Engineer: Which surface of the target does this binder cover? The target is a DUF7768 domain-containing protein from Lachnospiraceae, possibly one domain of it, and the binder is a nanobody.

Target sequence: MKIIYICSPYHAGSEKILKRNIEYAKELTREILLRGDAAITVHLYMTQCLSEENEKERNIGLTAGMDILRRCDGIIVGEKFGISEGMSKEIRCAKDGNMTIEYRD

Starting nanobody: QVQLQESGGGLVQAGGSLRLSCAVSGSIYKIYDMGWYRQAPGKQREFVASISSSGSALYRDSVKGRFTISRDNAKNTVYLQMNSLKPEDTAVYYCNANVSLRDSRGPSYRYWGQGTQVTVSS

Folding the sequences together gives this model.
């Protein structure tokens, strides 16, 4: 069983787009779970515990997410709705670490 | 059946330039990410640059401002323009791509080229 970090968009300017991003993250999470791997979808749970409007708390979440990513076996990148700046940092981290990388639409 | 072929390597003096090319051939549905890694003798392969299907580029810090990655989706080709080359850039440069063979819901697989030697003399 591998531990796979889920990389997809979260932040949105509207509730409709936020809901879309959450459903997409769930879809990717479901795929990884159904194939027999563990999924780590940090942006689905950390955003319930930390304020995105607080710069210090956003940085705590980003730092913690990056540390979790480095401890995963691989990353799956969902690019259906584009690649955000946050996603780019995660992808760069995975590339620097020679991690397994998968892509989805 | 998917093949990646690098070209453009060679010997160049420090401060010089080279342009690497890598063409992807075979039966492919979509090429997501394309990029370059390098490996010097006795060292681990390291990330150099990558470019997403939408044209978004990432670079290793030590090459930012000196190297430029680009891609031509019509030719399934990625390029690495290497300027202001330094002796520490000497390595075998490997092209890689993440490719889906069947459709957008299918898995992507990572493919590598055989590598091209870049040697920068002082």
């Amino acid at each position: 069983m591998k531990i796979i970090y889920i990389c997809s968009p979260y932040h949105a300017g509207s509730e409709k787009i936020l809901k879309r991003n959450i459903e997409y993250a769930k879809e990717l999470t479901r795929e990884i779970l159904l194939r027999g791997d563990a999924a780590i979808t940090v942006h689905l749970y950390m955003t319930q515990c930390l304020s995105e409007e607080n710069e210090k708390e956003r940085n705590i979440g980003l730092t913690a997410g990056m540390d979790i990513l480095r401890r995963c076996d691989g990353i799956i990148v969902g690019e259906k709705f584009g690649i955000s700046e946050g996603m780019s940092k995660e992808i760069r981290c995975a590339k620097d670490g020679n991690m397994t990388i998968e892509y989805r639409d | 059946q998917v093949q990646l072929q690098e070209s453009g390597g060679g010997l160049v003096q420090a401060g010089g330039s080279l342009r690497l090319s890598c063409a992807v051939s075979g039966s492919i549905y979509k090429i997501y990410d394309m990029g370059w890694y390098r490996q010097a003798p006795g060292k681990q392969r390291e990330f150099v640059a990558s470019i997403s299907s939408s044209g978004s580029a990432l670079y290793r810090d030590s090459v930012k401002g000196r190297f430029t990655i680009s891609r031509d989706n019509a030719k399934n080709t990625v390029y690495l323009q290497m300027n202001s080359l330094k002796p520490e850039d000497t390595a075998v440069y490997y092209c890689n791509a993440n490719v889906s063979l069947r459709d957008s819901r299918g898995p992507s697989y990572r493919y590598w080229g055989q590598g091209t030697q870049v040697t920068v003399s002082s």

Analyst: It covers a helix near the target's C-terminus, including I91, R92 and K95, the strand from I101 to R104, and the loop residues E79 and D105. Numbering is sequential along each chain, with no antibody scheme. All structures and binding effects here are predicted, and none is measured.

Engineer: Each round alters the template, our best design so far. Does D33I with S104K help or hurt?

Analyst: It is predicted to hurt badly. In the template, CDR1's D33 forms a salt bridge with target K95 and rests against target Y103, while CDR3's S104 touches target D105. The variant has no reliable placement. Removing the lysine's charge partner is a plausible cause, but the two substitutions can't be separated.

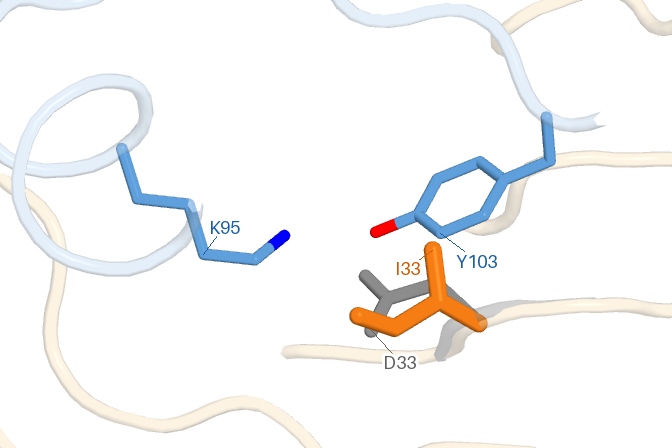
D33I near target K95 and Y103, overlaid on the template's pose, with the old side chain gray, the new one orange and target residues blue. The close-ups each come from a single predicted structure, whose polar contacts are dashed; some don't hold up in repeat predictions, and the text doesn't count them.

Engineer: Would you expect S108F to destabilise the complex?

Analyst: Yes, it is likely destabilised by a wide margin. S108, in CDR3, hydrogen-bonds to the backbone of target Y103, and with phenylalanine no convincing arrangement emerges. A bulky ring without a hydroxyl probably cannot sit so close to the strand.

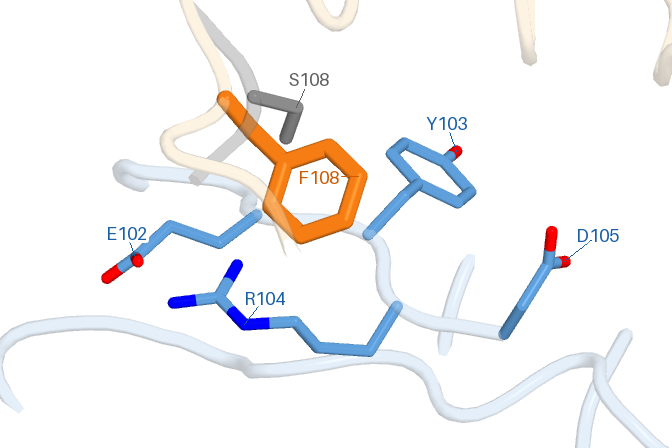
S108F overlaid on the template's pose, with target E102, Y103, R104 and D105.

Engineer: Could N98Y give the binder a tighter hold?

Analyst: Yes, a tighter hold is predicted. The asparagine in CDR3 lies against target Y103, and tyrosine reaches target I101 as well, plausibly covering more nonpolar surface. Binder K30 also settles against target D105, although binder R110 loses its hydrogen bond to the backbone of target M99. This becomes the template.

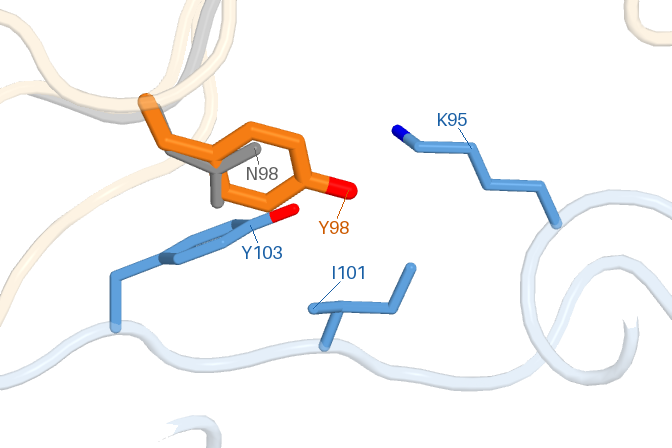
N98Y with target K95, I101 and Y103.

Engineer: Would Y32F with R105Q hurt how the binder sticks?

Analyst: Yes, it's predicted to hurt a great deal. CDR1's Y32 nestles among target E79, Y103, R104 and D105 and hydrogen-bonds to the D105 backbone, whereas CDR3's R105 only grazes target R104. The variant sits differently, with neither new residue keeping a contact. I suspect the missing hydroxyl, but it isn't tested alone.

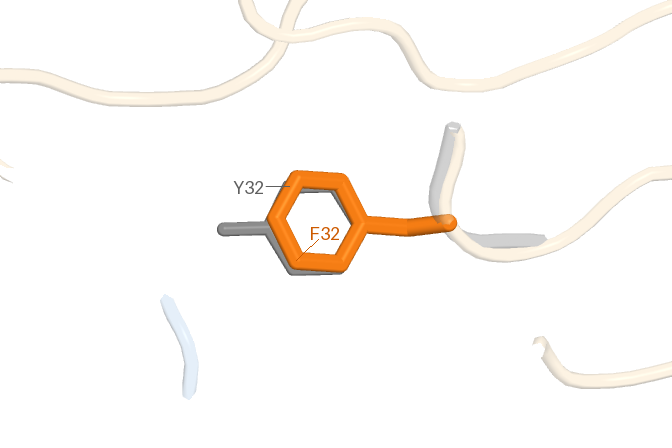
Y32F, with the template laid onto the variant's pose and no target residue near enough to draw.

Engineer: Does Y32F help or hurt alongside S104H and R105E?

Analyst: The combination is expected to hurt severely. The binder again takes another pose, losing Y32's contacts and the one between binder S104 and target D105. None of the replacements stays in touch with the target. Y32F is common to both rounds, but so is the loss of binder R105.

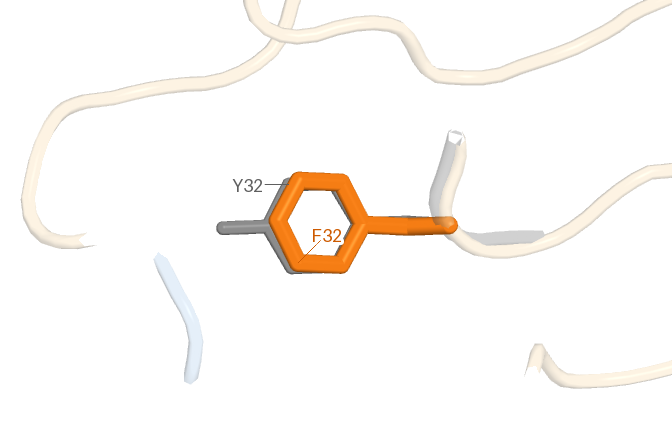
Y32F in this variant's pose, with the template overlaid and no target residue in range.

Engineer: Would you expect P107V to destabilise the complex?

Analyst: Yes, it is likely destabilised. Proline in CDR3 just brushes target R104. Valine packs against it, but binder S104 loses contact with target D105. Proline restricts the backbone, so replacing it may alter this template's loop enough to outweigh the added packing.

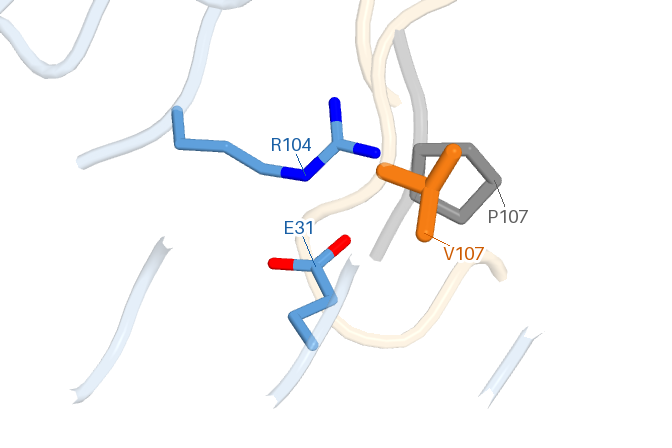
P107V with target E31 and R104.

Engineer: Could Y32H with L58K tighten the hold?

Analyst: No, a far looser hold is predicted, with no dependable pose. The pair replaces the well-connected Y32 and CDR2's L58, which lies on target S88, I91, R92 and K95. Leucine suits the hydrocarbon parts of those side chains, whereas lysine would bring positive charge beside R92 and K95. Either substitution could be responsible.

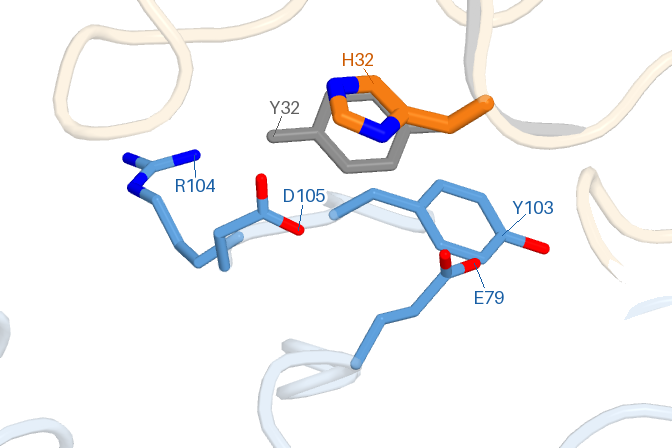
Y32H overlaid on the template's pose, with target E79, Y103, R104 and D105.

Engineer: Would S56I, D103S and P107L together hurt how it sticks?

Analyst: No, they should help, according to the prediction. In CDR2, S56 hardly reaches target S88, while isoleucine packs against target I83. Binder position 103 makes no lasting contact either way, leucine at 107 skims target R104 as proline does, and binder S104 leaves target D105. The new hydrophobic contact is the likeliest explanation, though it isn't isolated. All three enter the template.

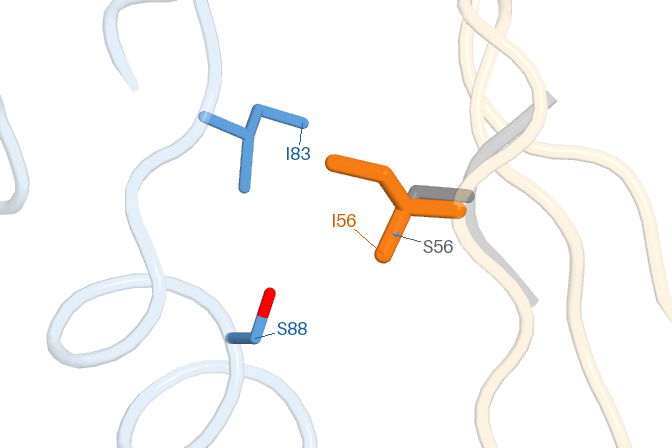
S56I with target I83 and S88.

Engineer: Does L58P with L107Y help or hurt?

Analyst: It hurts heavily in the prediction, which finds no trustworthy pose. L58 covers the target helix, while L107 has only a glancing contact with target R104. Proline would shrink that cover and could distort the binder's backbone, but the large tyrosine may contribute too.

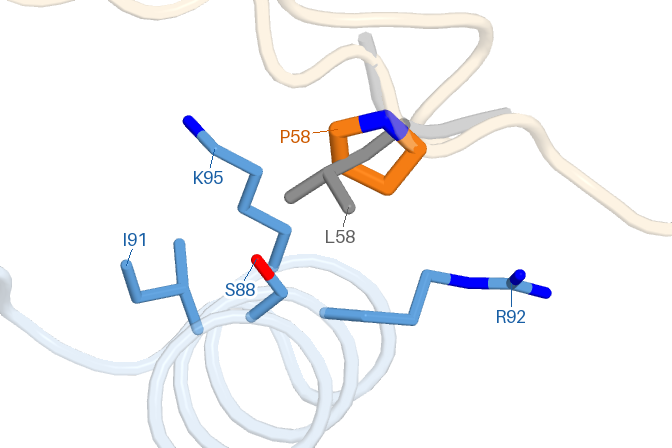
L58P overlaid on the template's pose, with target S88, I91, R92 and K95.

Engineer: Would you expect the reversal, Y98N, to destabilise the complex?

Analyst: No, stability likely stays about the same. Asparagine keeps the packing on target Y103 and swaps packing on target I101 for a hydrogen bond to its backbone. Binder Y32 gains a hydrogen bond to target D105, and binder R110 regains its bond to target M99. These may compensate, so tyrosine's earlier advantage seems to depend on context. The template keeps Y98.

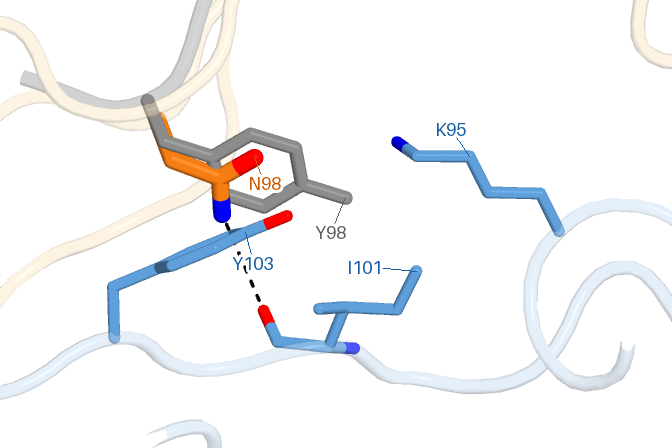
Y98N with target K95, I101 and Y103.

Engineer: Could S108N give a tighter hold?

Analyst: No, the modelled hold is much looser. Serine packs against target Y103 and bonds to its backbone, while asparagine keeps no stable contact, and binder L58 slips off target K95. Taken with S108F, this suggests that polarity isn't enough and the position needs serine's small size or exact geometry.

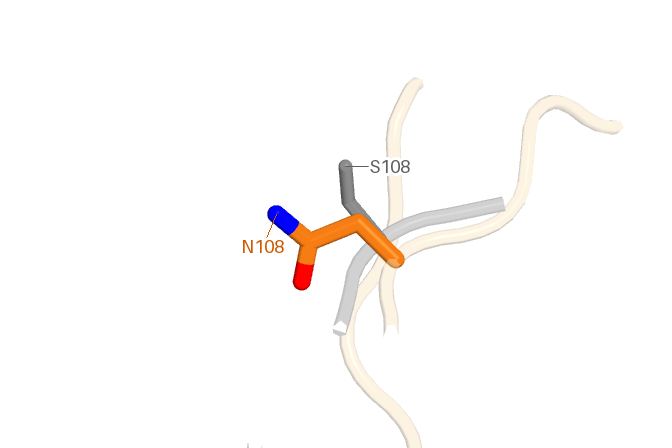
S108N, with the template laid onto the variant's pose and no target residue close enough to show.

Engineer: Would K30R, Y32F and S108N hurt how it sticks?

Analyst: Yes, they're predicted to hurt greatly. CDR1's K30 forms salt bridges with target E79 and D105, next to the contacts of Y32 and S108. The binder shifts, and all three positions disengage. S108N is very damaging alone, so this says little about arginine at 30.

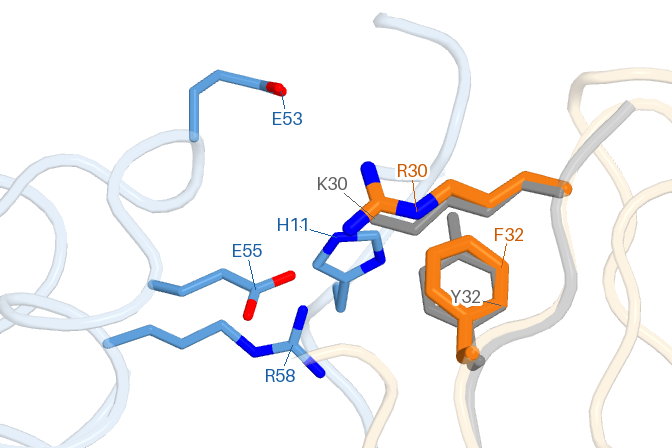
Y32F and K30R, with the template laid onto the variant's pose, beside target H11, E53, E55 and R58.

Engineer: Do K30N, Y98L and L107Y help or hurt?

Analyst: They are predicted to hurt a lot, leaving the placement uncertain. Asparagine cannot keep K30's salt bridges, leucine replaces the ring lying on target I101 and Y103, and tyrosine adds bulk near target R104. Lost charge pairing is a reasonable suspect, but L107Y also appears in the unfavorable L58P variant.

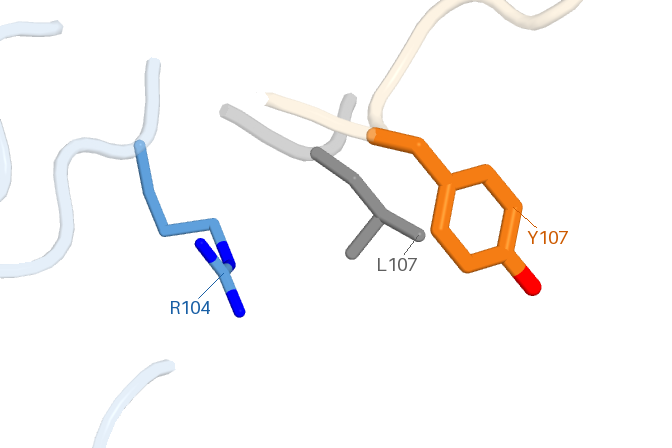
L107Y overlaid on the template's pose, with target R104.

Engineer: Would you expect S52K to destabilise the complex?

Analyst: Yes, it is likely strongly destabilised. S52, in CDR2, makes only faint contact with target I83, yet lysine leaves no credible pose. A long, charged side chain is probably hard to accommodate against the hydrophobic surface around target I83 and I91.

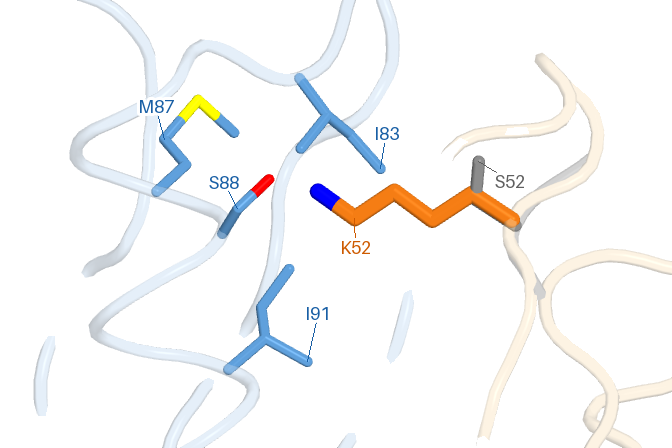
S52K overlaid on the template's pose, with target I83, M87, S88 and I91.

Engineer: Could D33N with S50H tighten the hold?

Analyst: No, a much looser hold is expected. Binder N33 stays against target Y103 but reduces the salt bridge with target K95 to a hydrogen bond. CDR2's S50 rests on that lysine, whereas histidine hydrogen-bonds to target S88 and K95 and packs against I91 and R92. However, the binder moves: its R45 loses target N98, its F47 loses target K95, and its I56 loses target I83. New local contacts apparently don't repay the lost charge and displaced packing.

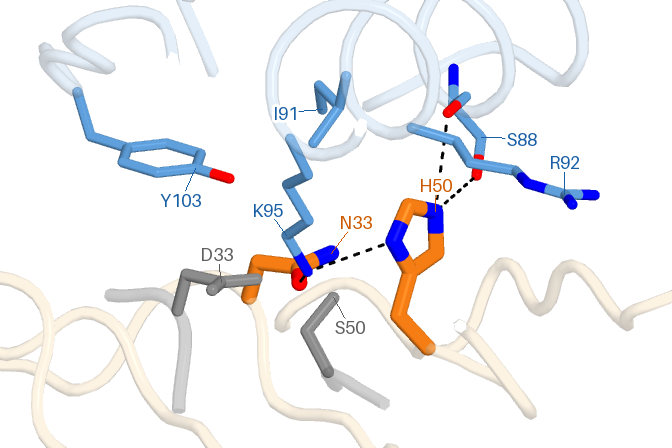
D33N and S50H with target S88, I91, R92, K95 and Y103.

Engineer: Would S53R hurt how it sticks?

Analyst: No, likely no real effect. CDR2's serine hydrogen-bonds to target E79, while arginine scarcely meets it. Opposite charges don't guarantee a salt bridge, and this hydrogen bond appears dispensable. The template keeps S53.

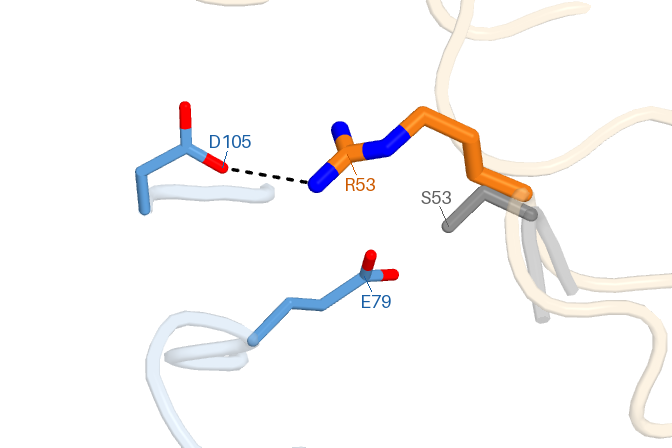
S53R with target E79 and D105.

Engineer: Does S52L with L107V help or hurt?

Analyst: It is predicted to help. Leucine turns serine's faint contact into packing on target I83 and I91, which suits their nonpolar side chains. Valine sits against target R104 more fully than L107 does. Binder I56 gains target S88, binder Y32 hydrogen-bonds to target D105, and binder G106 pairs with the D105 backbone. Neither substitution can take sole credit, especially as valine is unfavorable when replacing proline in an earlier template. Both are kept.

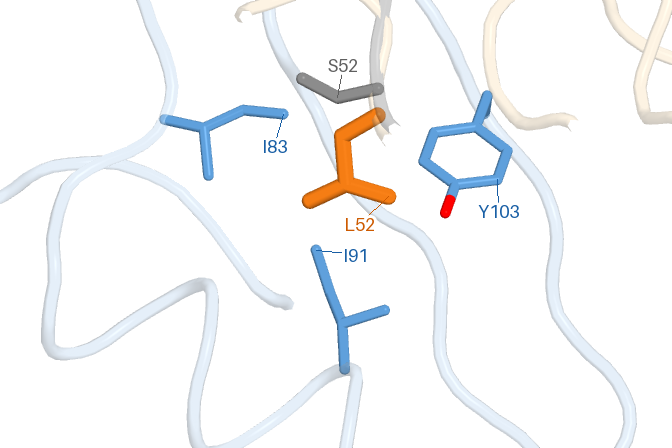
S52L with target I83, I91 and Y103.

Engineer: Which design is best overall?

Analyst: That one. It carries S52L, S56I, N98Y, D103S and P107V, and its predicted binding is far better than the starting design's, with a confidently modelled interface.

Final nanobody: QVQLQESGGGLVQAGGSLRLSCAVSGSIYKIYDMGWYRQAPGKQREFVASILSSGIALYRDSVKGRFTISRDNAKNTVYLQMNSLKPEDTAVYYCNAYVSLRSSRGVSYRYWGQGTQVTVSS

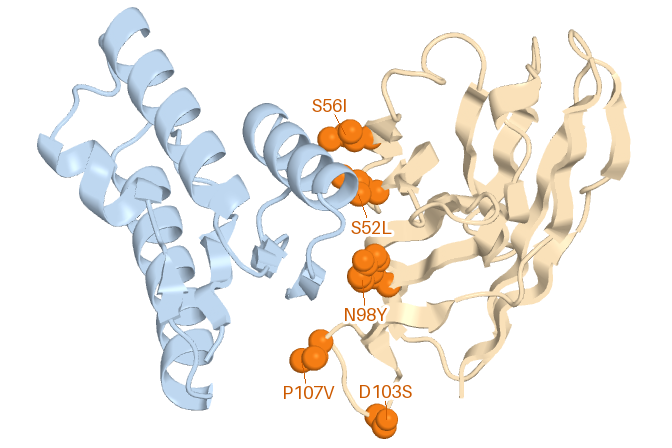
The whole final complex, with the target pale blue, the binder pale orange and side chains that differ from the start as orange spheres.

Engineer: So what does this target want from a binder?

Analyst: The predictions favor nonpolar side chains along the target's helix and nearby I83, supplied by binder L52, I56 and L58. They favor complementary charges around them: binder D33 for target K95, framework D61 for target R92, and binder K30 for target E79 and D105. Along the target's strand, they favor tyrosine at binder position 32 and a small serine at 108, with G106 pairing backbone to backbone and V107 resting on target R104. Binder positions 53 and 98 allow some choice.

The clearest things to avoid are lysine at binder position 52 and phenylalanine or asparagine at 108, each strongly unfavorable alone. Replacing binder K30, Y32, D33 or L58, or enlarging S50, also looks risky, though that evidence comes only from combined substitutions.